Researcher: The target is an HTH MarR-type domain-containing protein: MTDDLNATGALALPSTKRSVPIALIRAREKVMGPIREMLSDCGITEQQWRILRVLEEFGPQDASSLAERACLLLPSQTRIVQTLLEKGLVTRQADETDRRKQTVAITEAGQAIIHDKLDQAQAIATRIEEVIGKDRLAELLDILEDFQKL

The starting minibinder has 94 residues: MQFLEKLEVEFKGKKYPVNLYWWAEFFYYFFLADANVQEFSKKEWDQFMEVIYSLIKETFDRRGLNLEEYIVVFGMAKGKLYVVVWDKEDQDKY

Predicted structure:
């Protein structure tokens, strides 16, 4: 399907180089390529990495918080957490008063994956800052946050 | 996600709708939007889980699918019960 000239009308659409949705796709791929390369030798997918990062940063999370913070559909989060459980990288914690209340927490093994990749992840972040510029990157992050108002 | 069908279970005189979705050959998703299961006792919860599992089994049988080839995981989000079901052979792809 060609996207949606019908939604905006005629052939007056901006160039694909100046289309926000397309620009975001291109930028994402440029940012994520180095991340995927970093992860290639440790058996962790991009989505698994995101879940581990969220758990390391914020501590134990319930299913909906984890999905939201990791930018995943809830069923995708559930499936990925199951894989991480089987790998011993996360664990489930049950509330002592209500076993239906479950949180997911990172294990020492999961933390080790993050710490083993810390220098490479920092280098990737530094390269982005070098290309974009410190002040412009801060402004960009503020702009990206404003998309949540849509 | 593609909506597939609306299902229903009955438990202790109440009817609970269950919406079944499918996502691009990756998983099946059963969602109970109208169930306030947070108020179930431990015993009621265990019994309800058995009822839901039976529904999933019956649904897969009707569709010619063998549930034993799938992983079934129950979860809670914002007080609502959901179930994710996916092929065991796909477990390590994500």
């Amino acid at each position: 399907m060609t996207d949606d000239l019908n939604a905006t009308g005629a052939l007056a659409l901006p160039s694909t180089k100046r289309s926000v949705p397309i620009a975001l796709i291109r930028a994402r791929e440029k940012v994520m390529g180095p991340i995927r390369e970093m992860l290639s030798d440790c058996g962790i997918t991009e989505q698994q990495w995101r879940i581990l990062r969220v758990l390391e940063e914020f501590g134990p999370q319930d299913a909906s918080s984890l999905a939201e913070r990791a930018c995943l559909l809830l069923p995708s989060q559930t499936r990925i957490v199951q894989t991480l459980l089987e790998k011993g990288l996360v664990t489930r914690q049950a509330d002592e008063t209500d076993r239906r209340k479950q949180t997911v927490a990172i294990t020492e093994a999961g933390q080790a994956i993050i710490h083993d990749k810390l220098d490479q992840a920092q280098a990737i972040a530094t390269r982005i800052e070098e290309v974009i510029g410190k002040d412009r990157l801060a402004e960009l992050l503020d702009i990206l946050e404003d998309f949540q108002k849509l | 996600m593609q909506f597939l069908e609306k299902l229903e279970v009955e438990f202790k005189g109440k009817k609970y709708p269950v919406n079944l979705y499918w996502w691009a050959e990756f998983f099946y998703y059963f969602f109970l939007a109208d169930a306030n299961v947070q108020e179930f006792s431990k015993k009621e919860w265990d019994q309800f889980m058995e009822v839901i599992y039976s529904l999933i089994k019956e649904t897969f049988d009707r569709r010619g699918l063998n549930l034993e080839e799938y992983i079934v995981v129950f979860g809670m989000a914002k007080g609502k019960l959901y179930v994710v079901v996916w092929d065991k052979e796909d477990q390590d792809k994500y």

Where do they meet?

Modeller: Mainly along a target helix carrying Leu74, Pro75, Thr78, Arg79 and Gln82, which the binder's strands lie against. A target loop bearing Arg100 forms a second patch. Every structure and binding effect here is a computed prediction, not a measurement. Each step mutates the best binder so far, the reference, and is compared with it.

Researcher: What happens with valine 37 to aspartate, in a loop, plus tryptophan 86 to asparagine, on strand 5?

Modeller: Predicted binding is about the same, so the reference stays. Asp37 keeps the backbone hydrogen bond to target Arg100 and adds packing there, while the smaller Asn86 holds target Arg79 but loses Gln82. Gains and losses may cancel.

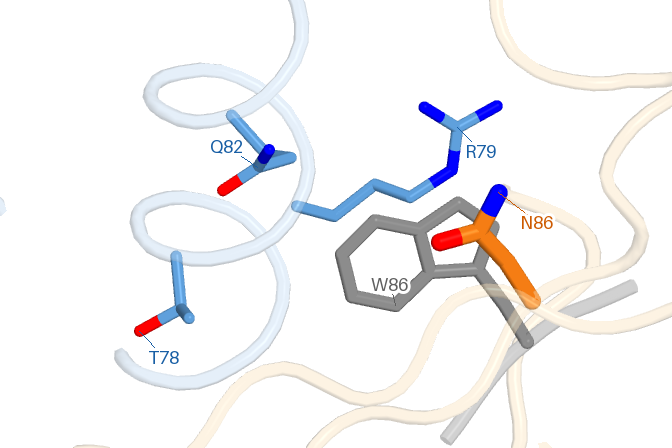
Tryptophan 86 to asparagine, with the old side chain gray, the new one orange, and target Thr78, Arg79 and Gln82 blue. In every panel, a dashed line is a polar contact in that particular model; the text counts only contacts that most of the models share.

Researcher: And tyrosine 82 to phenylalanine, on strand 5?

Modeller: It underperforms in silico. Tyr82 rests against target Leu74 and Thr78 and hydrogen-bonds to the latter. Removing its hydroxyl probably costs that bond, though the variant has no reliable modelled placement.

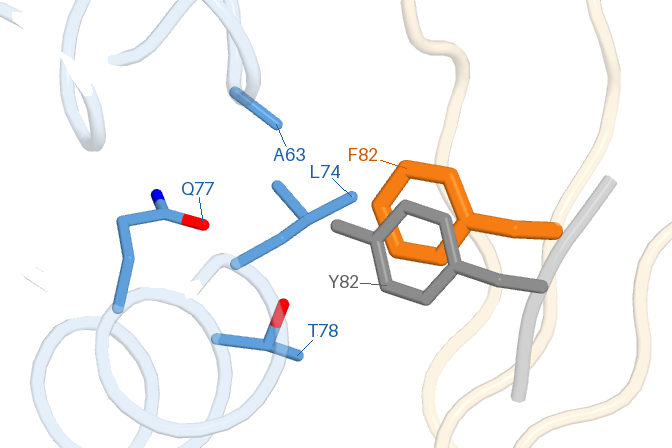
Tyrosine 82 to phenylalanine, beside target Leu74 and Thr78.

Researcher: Valine 73 to asparagine, on strand 4?

Modeller: That is predicted to impair binding severely. Val73 nestles against target Thr78 and Gln82. A short polar amide may replace that packing poorly, but the new arrangement is uncertain.

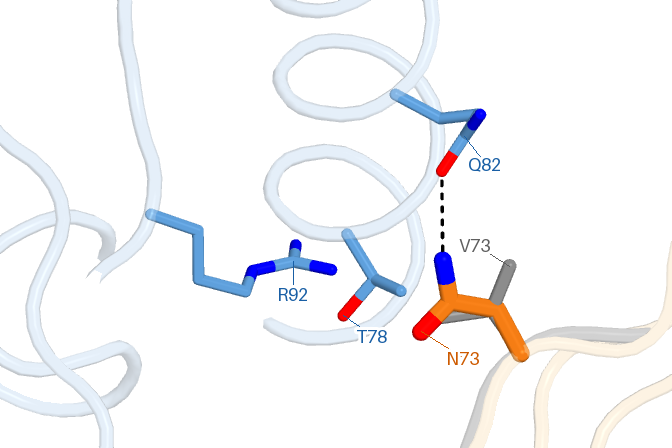
Valine 73 to asparagine, near target Thr78, Gln82 and Arg92.

Researcher: Lysine 42 to glutamate, in helix 1?

Modeller: The prediction hardly moves, and the mutation is not kept. Lys42 sits near the similarly charged target Arg99, and Glu42 forms a salt bridge with it. Perhaps competition from water leaves that pairing worth little.

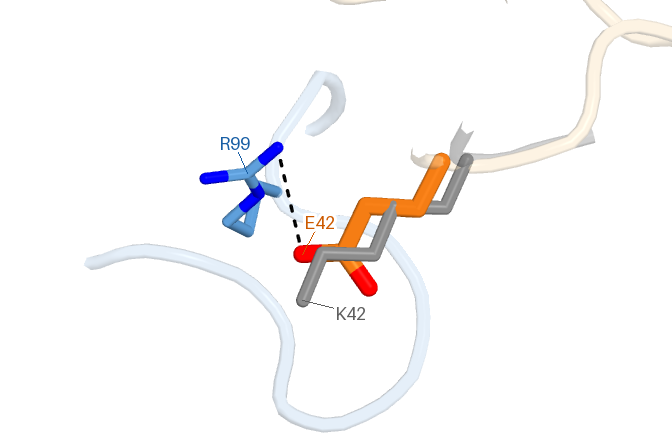
Lysine 42 to glutamate, with target Arg99.

Researcher: What about valine 73 to histidine with aspartate 90 to tyrosine, in a loop?

Modeller: The pair underperforms badly in silico. Val73's fit against target Thr78 and Gln82 may be disturbed, whereas Asp90 only grazes target Arg79. With two mutations and no dependable structure, neither can be singled out.

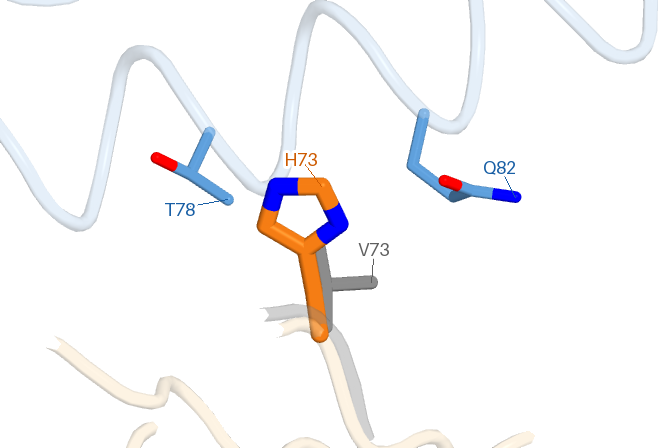
Valine 73 to histidine, laid onto the reference pose by target Thr78 and Gln82.

Researcher: Valine 84 to leucine, on strand 5, with aspartate 90 to glutamine?

Modeller: Together they are predicted to impair binding greatly. Val84 lies against target Pro75 and Thr78, where a longer leucine might not fit. The complex is unresolved, however, and Gln90 could contribute.

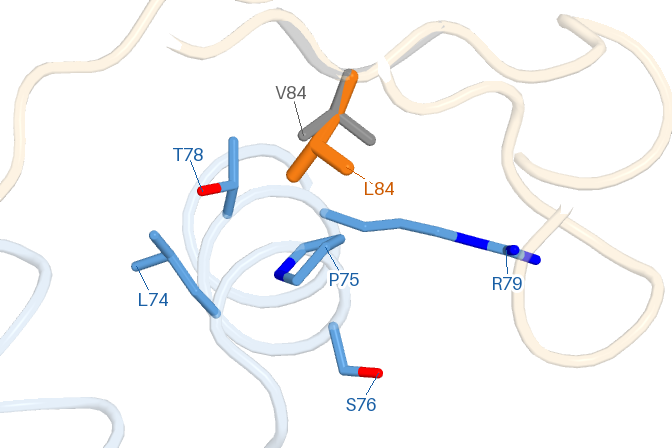
Valine 84 to leucine, overlaid on the reference pose near target Pro75 and Thr78.

Researcher: Tryptophan 45 to glutamine, in helix 1, and tryptophan 86 to threonine?

Modeller: This variant heavily underperforms in silico and cannot be placed reliably. In the reference, Trp45 meets target Arg100, and Trp86 covers target Arg79 and Gln82. Removing both broad rings may weaken both patches at once.

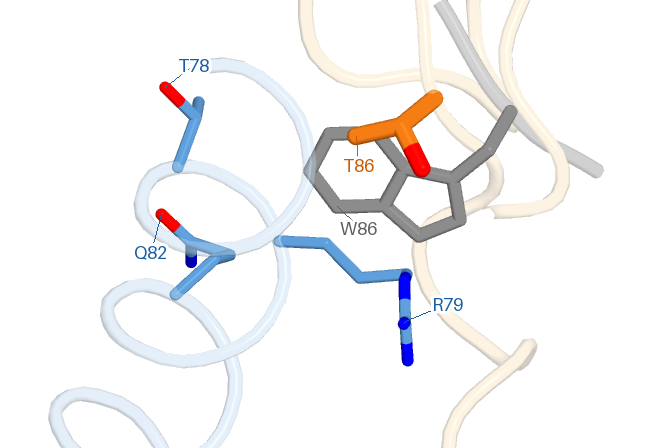
Tryptophan 86 to threonine, beside target Arg79 and Gln82.

Researcher: Glutamine 38 to methionine, in a loop?

Modeller: It ties with the reference computationally and is set aside. The backbone hydrogen bond to target Arg100 gives way to packing against target Lys101, apparently an even trade.

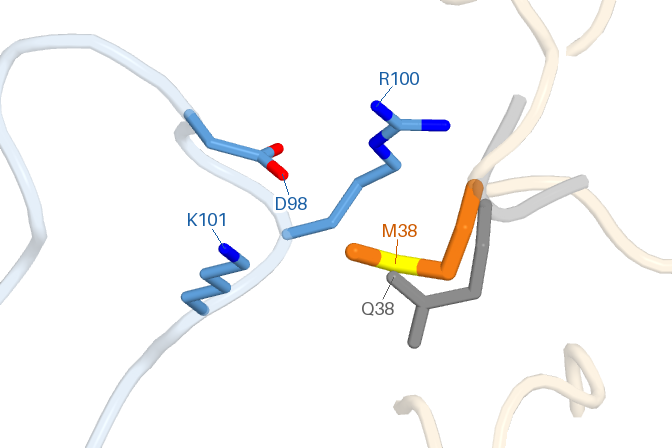
Glutamine 38 to methionine, near target Arg100 and Lys101.

Researcher: And glutamine 38 to tyrosine?

Modeller: This is predicted to improve binding and becomes the reference. Local contacts don't explain it: Tyr38 loses the backbone bond and only brushes target Arg100 and Lys101. Elsewhere, binder Phe26 gains packing against target Gln47, Ser76 and Ile80, while binder Met1, Phe27 and Tyr29 leave target Pro75. The benefit may come from that reseating.

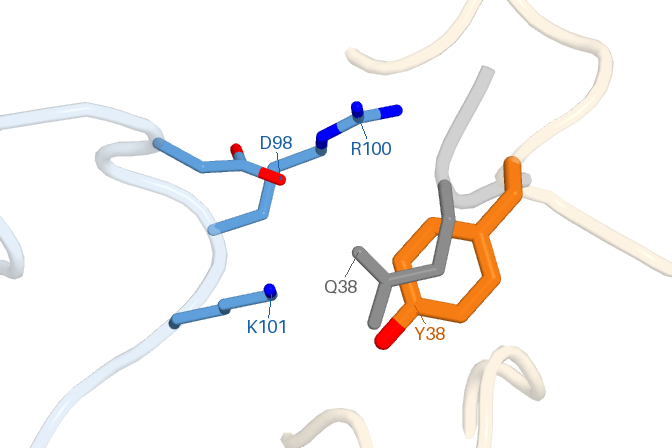
Glutamine 38 to tyrosine, near target Arg100 and Lys101.

Researcher: Phenylalanine 27 to glutamate, on strand 3?

Modeller: It outperforms by a wide margin in silico and is carried forward. Both residues make a backbone hydrogen bond to target Arg79, so that contact cannot explain the gain. A negative charge may suit the arginine's surroundings. Binder Tyr94 also shifts, gaining backbone bonds to target Thr45 and Gln47 and losing its bond to Thr83.

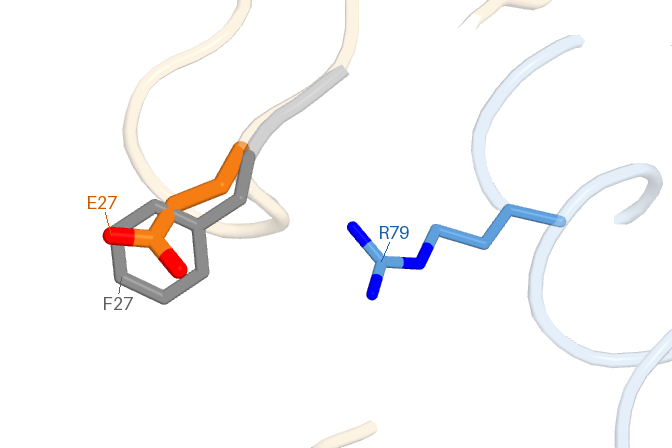
Phenylalanine 27 to glutamate, with target Arg79.

Researcher: Tyrosine 82 to methionine?

Modeller: The mutation is predicted to impair binding. Met82 touches target Leu74 and Pro75 but neither packs against nor bonds to Thr78, suggesting that hydrophobic bulk alone is insufficient.

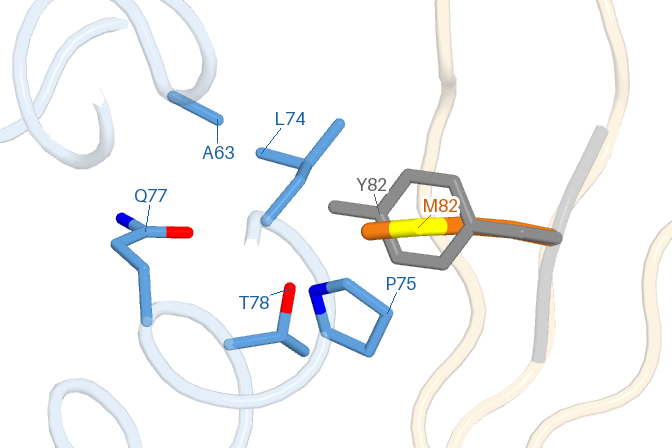
Tyrosine 82 to methionine, among target Leu74, Pro75 and Thr78.

Researcher: Phenylalanine 26 to tyrosine and aspartate 90 to alanine, both in loops?

Modeller: In silico, they underperform. Tyr26 adds a hydrogen bond to target Gln47 but loses Leu72, while Ala90 keeps the backbone bond to target Arg79. Binder Glu27 and Tyr94 lose backbone bonds, which may outweigh the new one. The mutations' separate effects are unknown.

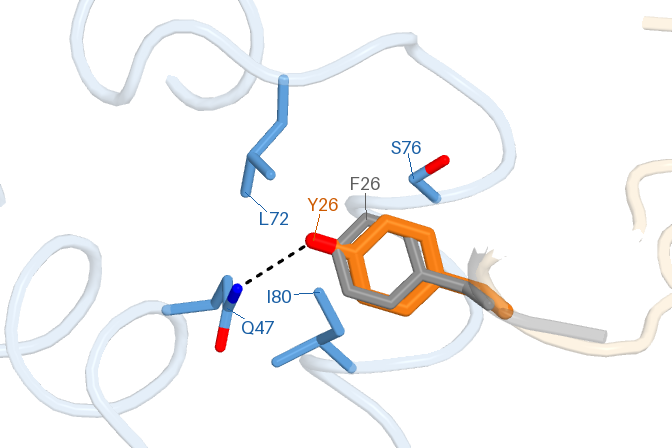
Phenylalanine 26 to tyrosine, among target Gln47, Leu72, Ser76 and Ile80.

Researcher: Valine 73 to tyrosine?

Modeller: Computed binding is essentially unchanged, so valine stays. Tyr73 keeps target Thr78 and trades Gln82 for packing and a hydrogen bond with Arg92, while binder Phe26 and Glu27 lose their backbone bonds to target Arg79. A large residue seems tolerable here if it preserves packing.

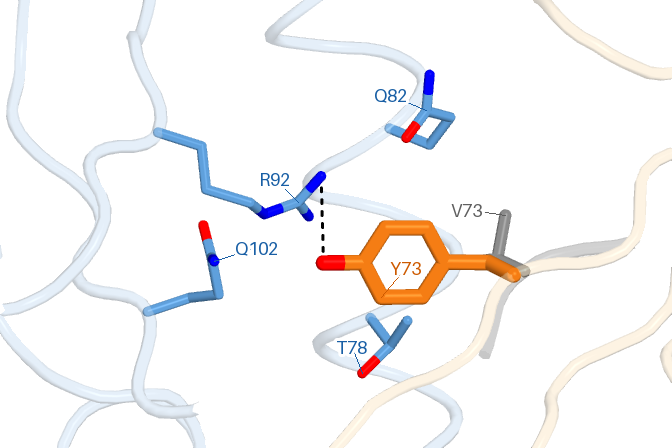
Valine 73 to tyrosine, near target Thr78, Gln82 and Arg92.

Researcher: Valine 84 to alanine?

Modeller: It is predicted to impair binding sharply, and no trustworthy arrangement emerges. Alanine is probably too small to fill valine's place against target Pro75 and Thr78. With the leucine-containing variant, this suggests a narrow size preference.

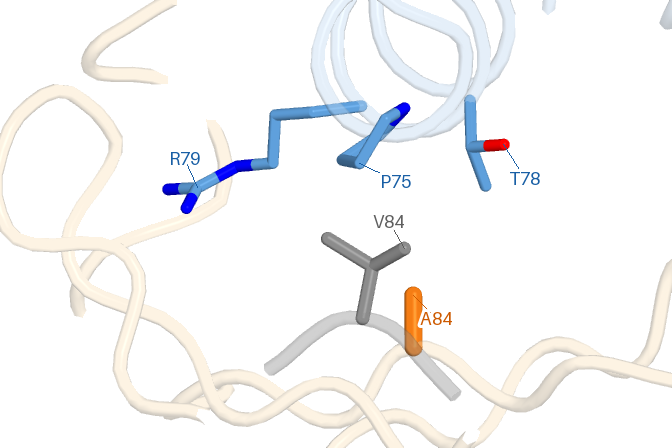
Valine 84 to alanine, beside target Pro75, Thr78 and Arg79.

Researcher: Tyrosine 28 to arginine, on strand 3, with tyrosine 94 to phenylalanine, at the chain's end?

Modeller: That combination greatly underperforms in silico. Tyr28 lies against target Pro75 and Ser76 and hydrogen-bonds to the serine. Tyr94 leans on target Arg79 and makes backbone bonds to Thr45, Gln47 and Gln48. Arg28 might lose the ring's fit and repel target Arg79, but the geometry is uncertain and neither mutation is isolated.

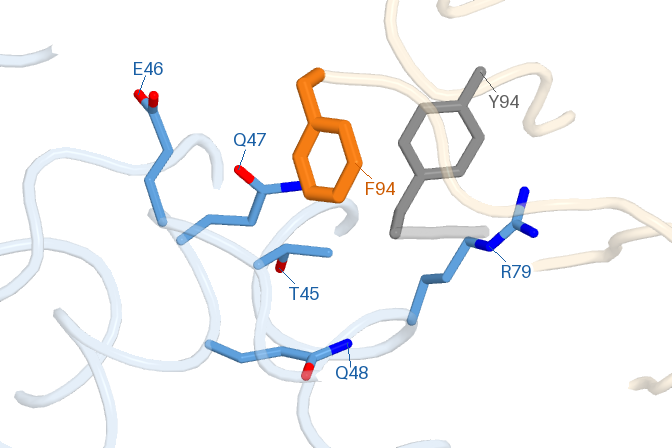
Tyrosine 94 to phenylalanine, superimposed on the reference pose by target Thr45, Gln47, Gln48 and Arg79.

Researcher: Tryptophan 86 to tyrosine?

Modeller: Predicted binding holds level, and tryptophan remains. Tyr86 covers the same target residues, Arg79 and Gln82, so a smaller ring appears sufficient.

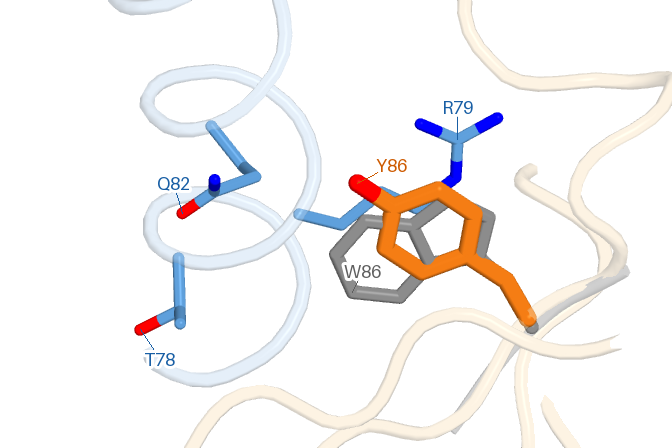
Tryptophan 86 to tyrosine, beside target Arg79 and Gln82.

Researcher: Tyrosine 82 to tryptophan?

Modeller: It underperforms the reference in silico. Trp82 still touches target Leu74 and hydrogen-bonds to Thr78, but its packing moves from Thr78 to Pro75. Tyrosine's advantage may lie in both packing against and bonding to that threonine.

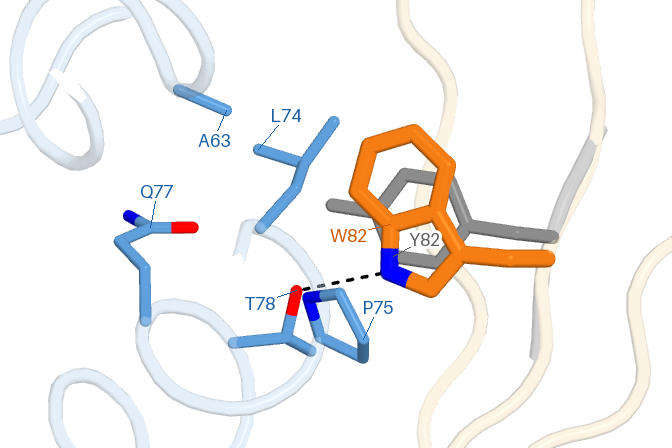
Tyrosine 82 to tryptophan, among target Leu74, Pro75 and Thr78.

Researcher: Tryptophan 23 to aspartate, on strand 2, with methionine 76 to valine, on strand 4?

Modeller: The pair is predicted to improve binding and becomes the reference. Trp23 rests on target Leu73, whereas Asp23 only skims Leu73 and Ser76. Val76 keeps methionine's contact with target Arg100. Binder Tyr28 gains packing against target Arg79, but binder Phe26, Glu27 and Tyr94 give up contacts. These changes don't clearly explain the gain, and neither mutation can take the credit alone.

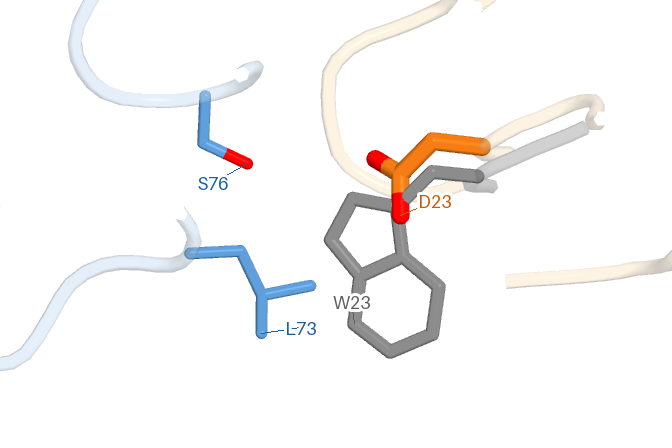
Tryptophan 23 to aspartate, near target Leu73 and Ser76.

Researcher: Which design is best overall?

Modeller: The one carrying Asp23, Glu27, Tyr38 and Val76, which far outperforms the start in silico and has a confidently modelled interface: MQFLEKLEVEFKGKKYPVNLYWDAEFEYYFFLADANVYEFSKKEWDQFMEVIYSLIKETFDRRGLNLEEYIVVFGVAKGKLYVVVWDKEDQDKY

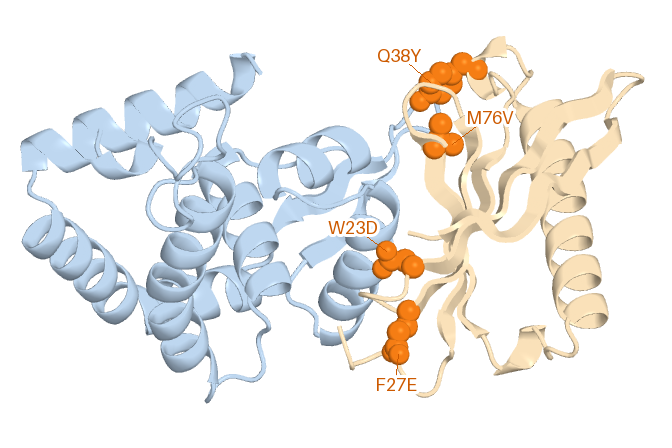
The final complex, with the target pale blue, the binder pale orange, and side chains that differ from the start as orange spheres.

Researcher: So what does this target want from a binder?

Modeller: The predictions favor a close fit around target Leu74, Pro75 and Thr78. On the binder, that means tyrosine at 82 for its ring and hydroxyl, valine at 84, and a residue that packs well at 73, such as valine or tyrosine.

Around that core, binder Phe26, Tyr28, Trp86 and Tyr94 set aromatic rings against the region of target Ser76 and Arg79, with tyrosine serving equally at 86. Binder Tyr38, Trp45 and Val76 lie against target Arg100, supported by backbone hydrogen bonds. The predictions also favor glutamate at binder position 27, and Asp23 with Val76 as a pair.

They disfavor replacing binder Tyr82, shrinking Val84, putting asparagine at 73, or removing the rings at 45 and 86 together. An added salt bridge or hydrogen bond does not by itself ensure better predicted binding, so each mutation is best judged across the whole interface.